Scientist: The site on SecB, a bacterial protein export chaperone, combines greasy helices, an exposed strand edge and scattered charges. How can a minibinder cover the oily surface while satisfying the polar groups beside it?

Target: MTEKEERLKPQESFFRIVDYLIEEAHFQVKKTEEGIISYSLELEPSFDDIQREGKRLVRVVTLYVFAKGEQEGRMVHDISVKIRAVFEAVFESEDKVDEGFFDKLCRLNGLMNMLLIARAFITTTTGQIGIQPVVIPFMNLMSVSITK

Starting binder: MDKEEVIDLIGAILDMLELALFALFEYFMNSDDGSDKFKIKVKLEVYKDKDGGTPEPIKAKIEIEN

Structure prediction before any mutation:
Amino acid sequence: MTEKEERLKPQESFFRIVDYLIEEAHFQVKKTEEGIISYSLELEPSFDDIQREGKRLVRVVTLYVFAKGEQEGRMVHDISVKIRAVFEAVFESEDKVDEGFFDKLCRLNGLMNMLLIARAFITTTTGQIGIQPVVIPFMNLMSVSITK
Amino acid sequence: MDKEEVIDLIGAILDMLELALFALFEYFMNSDDGSDKFKIKVKLEVYKDKDGGTPEPIKAKIEIEN
Repeated sequence: MTEKEERLKPQESFFRIVDYLIEEAHFQVKKTEEGIISYSLELEPSFDDIQREGKRLVRVVTLYVFAKGEQEGRMVHDISVKIRAVFEAVFESEDKVDEGFFDKLCRLNGLMNMLLIARAFITTTTGQIGIQPVVIPFMNLMSVSITK
Repeated sequence: MDKEEVIDLIGAILDMLELALFALFEYFMNSDDGSDKFKIKVKLEVYKDKDGGTPEPIKAKIEIEN
């Protein structure tokens, strides 16, 4: 273990998700049979411009999640979710504001939070569609550490 | 549709989301993160047996597009 491994811990308390909204969600599920099911997942993030307010940076991030399952050439699962989230970072002073660092946090920490939100939403929503609720542990995803 | 079939579907989707999280982490650690647009694509083939147990992964492919 070297000194380098201890120095660059994320400062999650100064970077946070302020709010989010699930703007759109579609769920279509059909009966599947024994055999191979081919799934595809596509994630498309979109990053608005960074807004500065003194020592505070704010950004809206939009994430589209598309999940499809096919079996024997038929679409058997079609799920999409559109999430819009607002992230902020509050720096110690105006001269310490770092937009590049905030951009990196949005692209990693921000998207990770939005993926966990999508996971929770899909789990909860599919649990209500006519099955017993499925409790999926979040902790593996929430324990992801960011170095440098 | 019964609860086993919906649970199997949810399980596969959640597995793909976890793989996408892994891909995002590896992308950040191994590439220039200055791109304004990128997509993460995950493809997964699973086998569902006739008893409706948890589908088992057969193949997985992860791709990041700038």

Colleague: The starting design lays a helix along the target's helices and pairs a strand with that edge. All structures and binding effects here are computed predictions, not laboratory measurements.

Scientist: What do E5S and L14S do in the binder's helix?

Colleague: Predicted affinity is much higher, and both carry forward. Glu5 rested against target Lys31, whereas Ser5 hydrogen-bonds to target His77 and the Lys30 backbone. Ser14 gives up leucine's packing on target Arg119 and Ile136. The new bonds may explain the gain, though neither change is isolated.

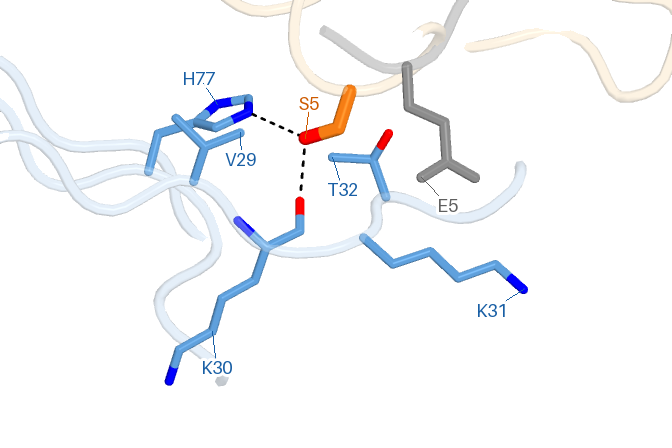
E5S beside target Lys30, Lys31 and His77, with the old side chain gray, the new one orange and the target blue. Dashes in these pictures mark polar contacts in a single prediction; the description keeps to bonds found in a majority of the models.

Scientist: Next, I40V in the strand and K48Y in the following loop?

Colleague: This candidate has far lower predicted affinity and no reliable pose. Ile40 paired with target Leu43, while Lys48 hydrogen-bonded to target Thr32 and lay along Glu33 and Glu34. Tyrosine may suit that acidic loop poorly.

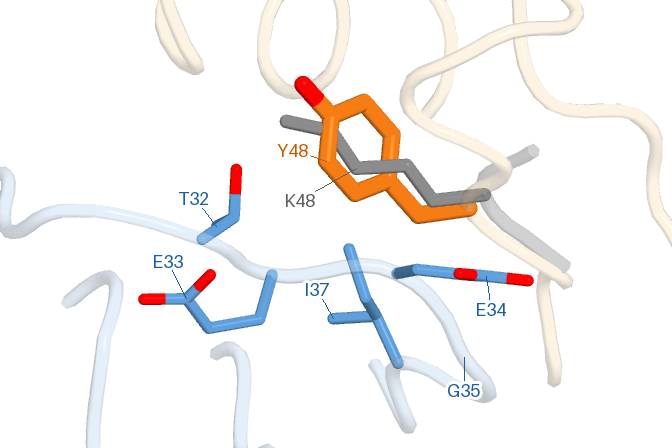
K48Y overlaid on the earlier pose, near target Thr32, Glu33 and Glu34.

Scientist: How about L21M and F28Y in the helix, with D36K in a loop?

Colleague: They lower predicted affinity. Met21 adds target Leu116 to its contacts, and Tyr28 gains a hydrogen bond to target Arg107. But Lys36 trades aspartate's salt bridge with Arg107 for one with target Asp49, and approaches the positive target Arg59, a possible cost.

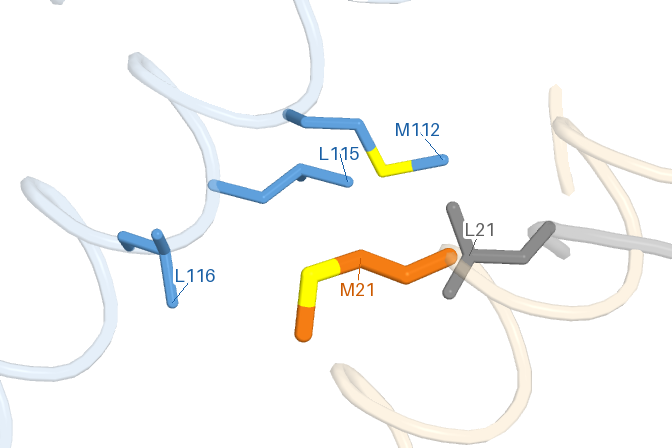
L21M against target Met112, Leu115 and Leu116.

Scientist: And V6A, G34K and K48Y?

Colleague: Predicted affinity is far lower. The pose shifts, and Ala6 loses valine's helix contact with target Thr126. Loop residue Lys34 gains a backbone hydrogen bond to target Arg107, while Tyr48 bonds to target Tyr39 instead of Thr32. That end of the interface may be less well anchored.

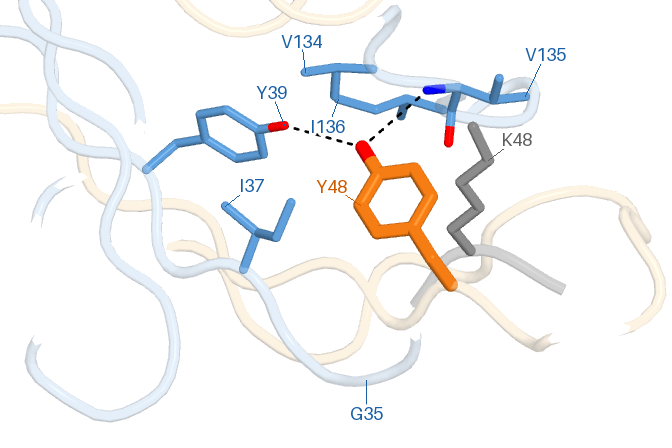
K48Y near target Gly35, Ile37 and Tyr39, with the old binder overlaid on the new pose.

Scientist: What if I10A accompanies K48Y?

Colleague: Predicted affinity ends up much lower, with no trustworthy placement. Alanine shortens a helix side chain that touched target Thr123, and the Lys48 side chain is gone again. Either could matter.

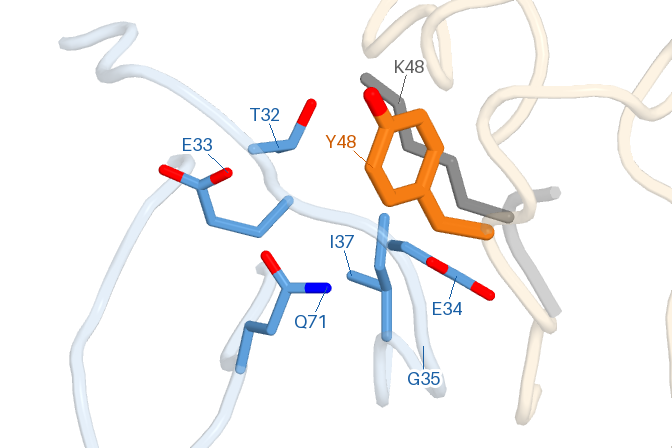
K48Y superimposed on the earlier pose, beside target Thr32, Glu34 and Ile37.

Scientist: Take I13P, F28Q and I40L.

Colleague: Again predicted affinity is far lower, and the pose is uncertain. Ile13 packed on target Ile122, Ile40 on target Leu43, and Phe28 had no stable partner. Proline disrupts helices, making it the natural suspect.

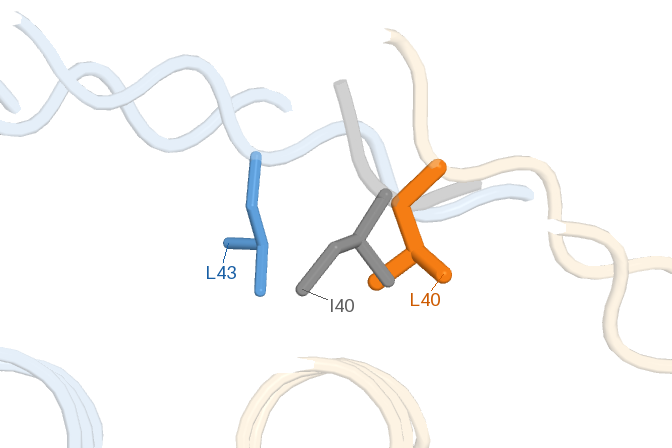
I40L beside target Leu43, overlaid on the earlier pose.

Scientist: Where do L9A and S35A lead?

Colleague: To lower predicted affinity. In the helix, Leu9 touched target His77, Ile79 and Thr126, while alanine reaches only His77. Loop residue 35 keeps its backbone bond to target Arg107, so lost packing seems the likelier cause.

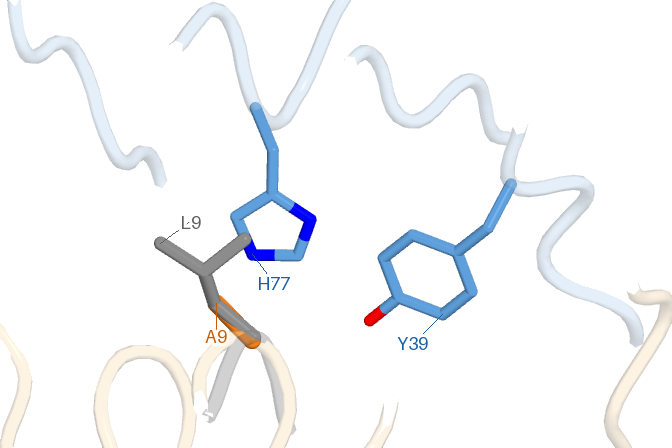
L9A near target Tyr39 and His77, with the old binder placed on the new pose.

Scientist: What about L9I with I40Y?

Colleague: Predicted affinity is much lower, without a dependable pose. Isoleucine branches near the backbone and may fit Leu9's pocket badly, or tyrosine may crowd target Leu43.

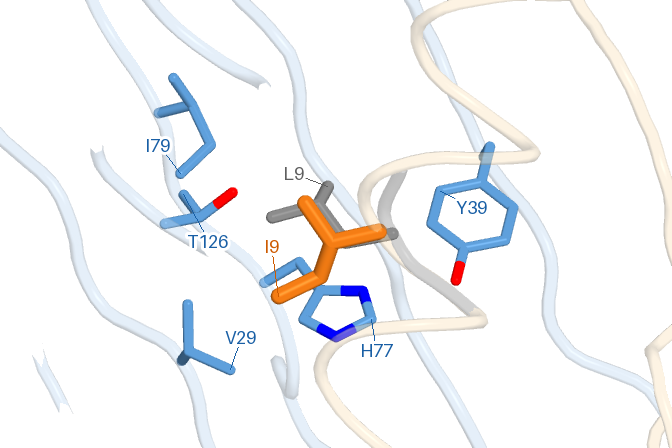
L9I overlaid on the earlier pose, among target His77, Ile79 and Thr126.

Scientist: Consider L24D, L44I and K50N.

Colleague: That candidate is far lower in predicted affinity and cannot be placed confidently. Helix residue Leu24 touched target Leu111, strand residue Leu44 paired with target Tyr39, and loop residue Lys50 met target Glu34. Putting aspartate against an oily surface is plausibly costly.

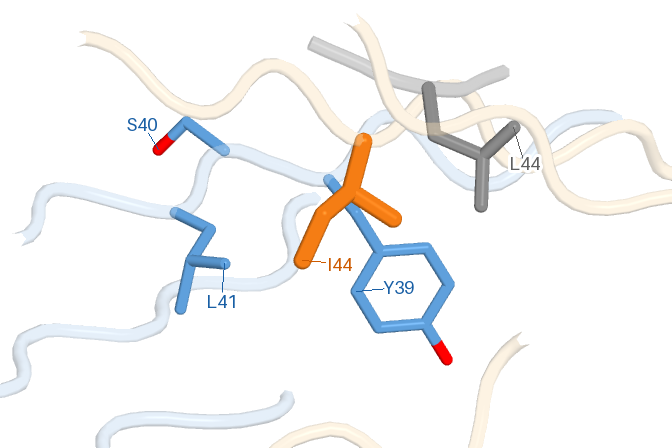
L44I on the earlier pose, beside target Tyr39, Ser40 and Leu41.

Scientist: How do I13D and Y47F fare?

Colleague: They give much lower predicted affinity and no settled pose. Asp13 would put a charge against target Ile122, and phenylalanine lacks the hydroxyl that may underlie strand residue Tyr47's bond to target Glu34.

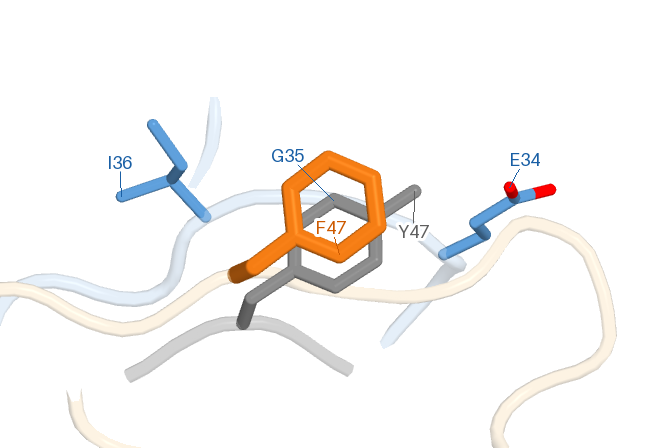
Y47F laid onto the earlier pose, near target Glu34, Gly35 and Ile36.

Scientist: And D2L, G34K and K43D?

Colleague: Predicted affinity is higher, making this the best design so far. At the helix's start, Leu2 packs on target Val29 and Lys30, where aspartate touched Lys31. Lys34 adds a backbone bond to target Arg107, and strand position 43 hardly meets the target either way. The nonpolar contact may help, but credit cannot be divided.

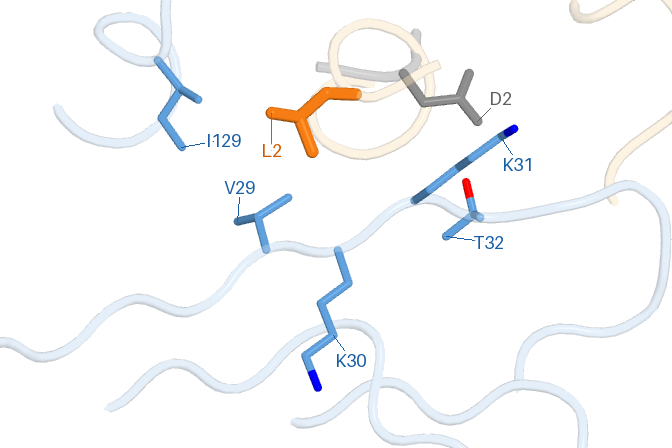
D2L beside target Val29, Lys30 and Lys31.

Scientist: What follows from A12R and E26S in the helix?

Colleague: Lower predicted affinity. Arg12 touches target Tyr39 as alanine did, and position 26 stays clear of the target. These contacts explain little, although binder Ser5's hydrogen bonds rearrange.

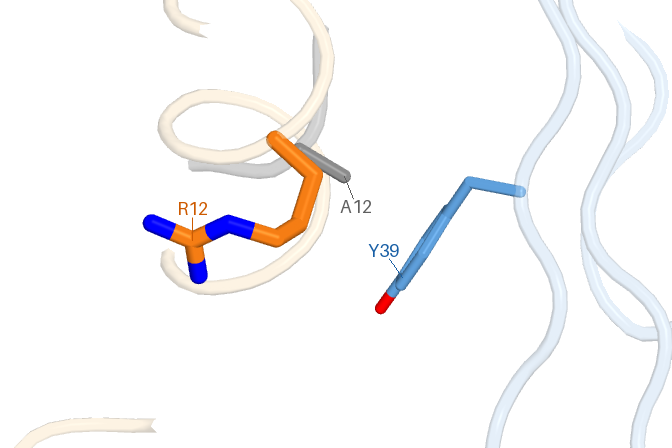
A12R against target Tyr39.

Scientist: Suppose E18D joins K48Y?

Colleague: Predicted affinity comes out lower. In the helix, Asp18 forms a salt bridge with target Arg119, which glutamate only grazed. Tyr48 keeps the backbone pairing with target Gly35 but loses Thr32, Glu33 and Glu34, which may outweigh that bridge.

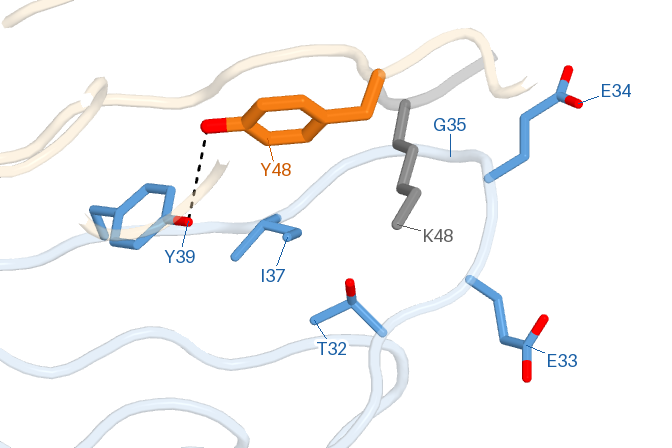
K48Y near target Thr32, Glu34 and Tyr39.

Scientist: And F25Y with K48Y?

Colleague: The pair has much lower predicted affinity. Helix position 25 only brushes target Leu108 with either ring, while Tyr48 again loses the same loop contacts. Every candidate with K48Y fares worse, which implicates it, though it never appears alone.

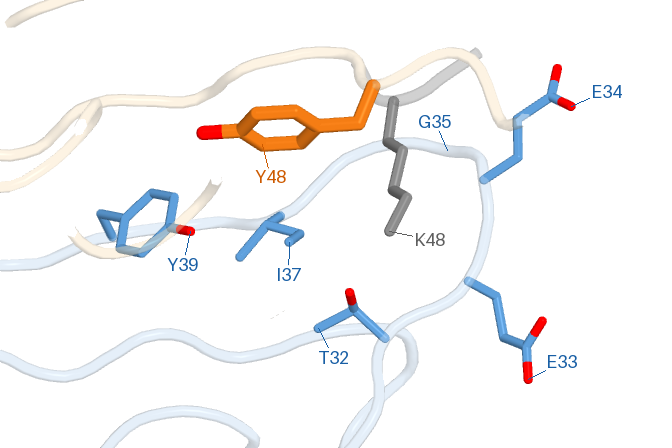
K48Y beside target Glu33, Ile37 and Tyr39.

Scientist: What happens with I7M, A12L and M29W along the helix?

Colleague: Predicted affinity is far lower. Positions 7 and 29 make little contact before or after. Leu12 reaches target Ile136 as well as Tyr39, and the pose shifts, pulling binder Leu2 off target Val29 and Lys30. Together with A12R, this suggests limited room at position 12.

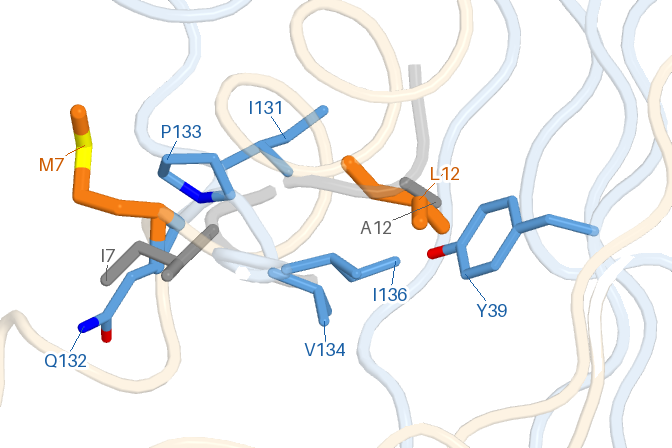
A12L and I7M near target Tyr39, Ile131 and Ile136.

Scientist: How about S5L and E26W?

Colleague: Much lower predicted affinity results. Leu5 packs on target Val29, Lys30 and Lys31 but forfeits serine's hydrogen bonds. Trp26 makes no lasting contact, so position 5 probably prefers a small polar residue.

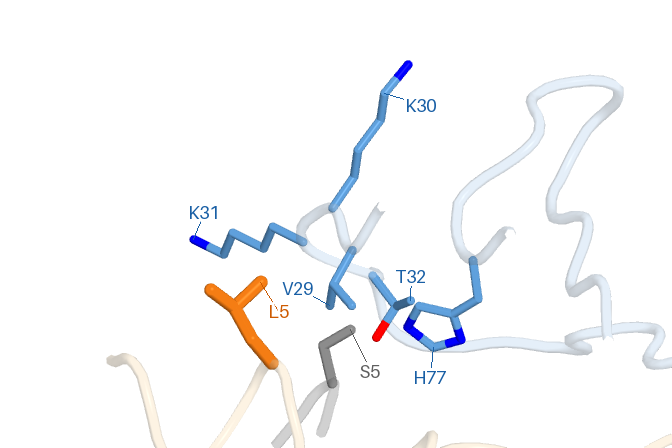
S5L near target Val29, Lys30 and His77.

Scientist: And L21M with I40V?

Colleague: Predicted affinity is higher, and both are kept. Flexible Met21 retains target Met112 and Leu115 and adds Leu116, perhaps filling that oily patch better. Val40 preserves backbone pairing and packing with target Leu43. Both changes appeared in weaker candidates, so their companions there may have been responsible.

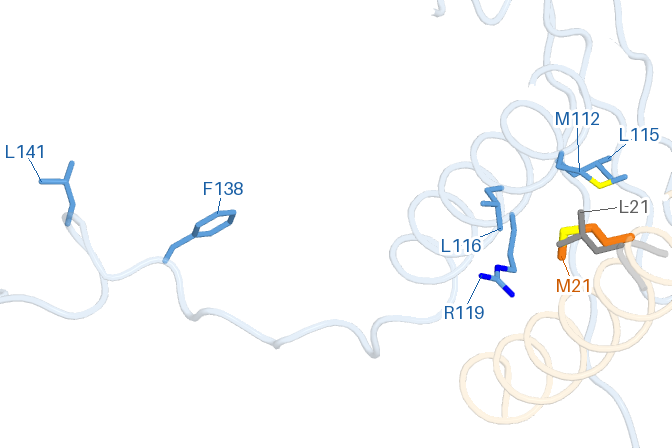
L21M among target Met112, Leu115 and Leu116.

Scientist: Which design is best overall?

Colleague: That one, combining D2L, E5S, L14S, L21M, G34K, I40V and K43D. Its predicted affinity is much higher than the start's, and its interface is modelled confidently.

Final binder: MLKESVIDLIGAISDMLELAMFALFEYFMNSDDKSDKFKVKVDLEVYKDKDGGTPEPIKAKIEIEN

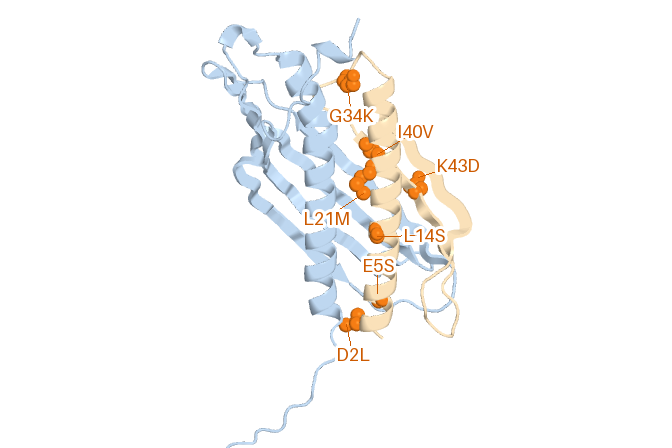
The final complex, with the target pale blue, the binder pale orange and changed side chains as orange spheres.

Scientist: So what does this target want?

Colleague: The predictions favor a nonpolar helix face, with binder Leu9, Ile13, Leu17, Met21 and Leu24 covering target Ile79, Ile122, Leu41, Leu115 and Met112, and Leu2 against target Val29. They favor a strand whose positions 40, 42, 44 and 46 pair with the target's edge, with a compact aliphatic side chain at 40. Polar anchors complete the fit: Ser5 for target His77 and the Lys30 backbone, Asp36 for target Arg107, and Tyr47 and Lys48 for the target loop from Thr32 to Glu34.

Since changes come in groups, the warnings are inferences. The predictions argue against proline or aspartate on the oily helix face, trimming Leu9, adding bulk at 5 or 12, reversing the charge at 36, and placing tyrosine at 48.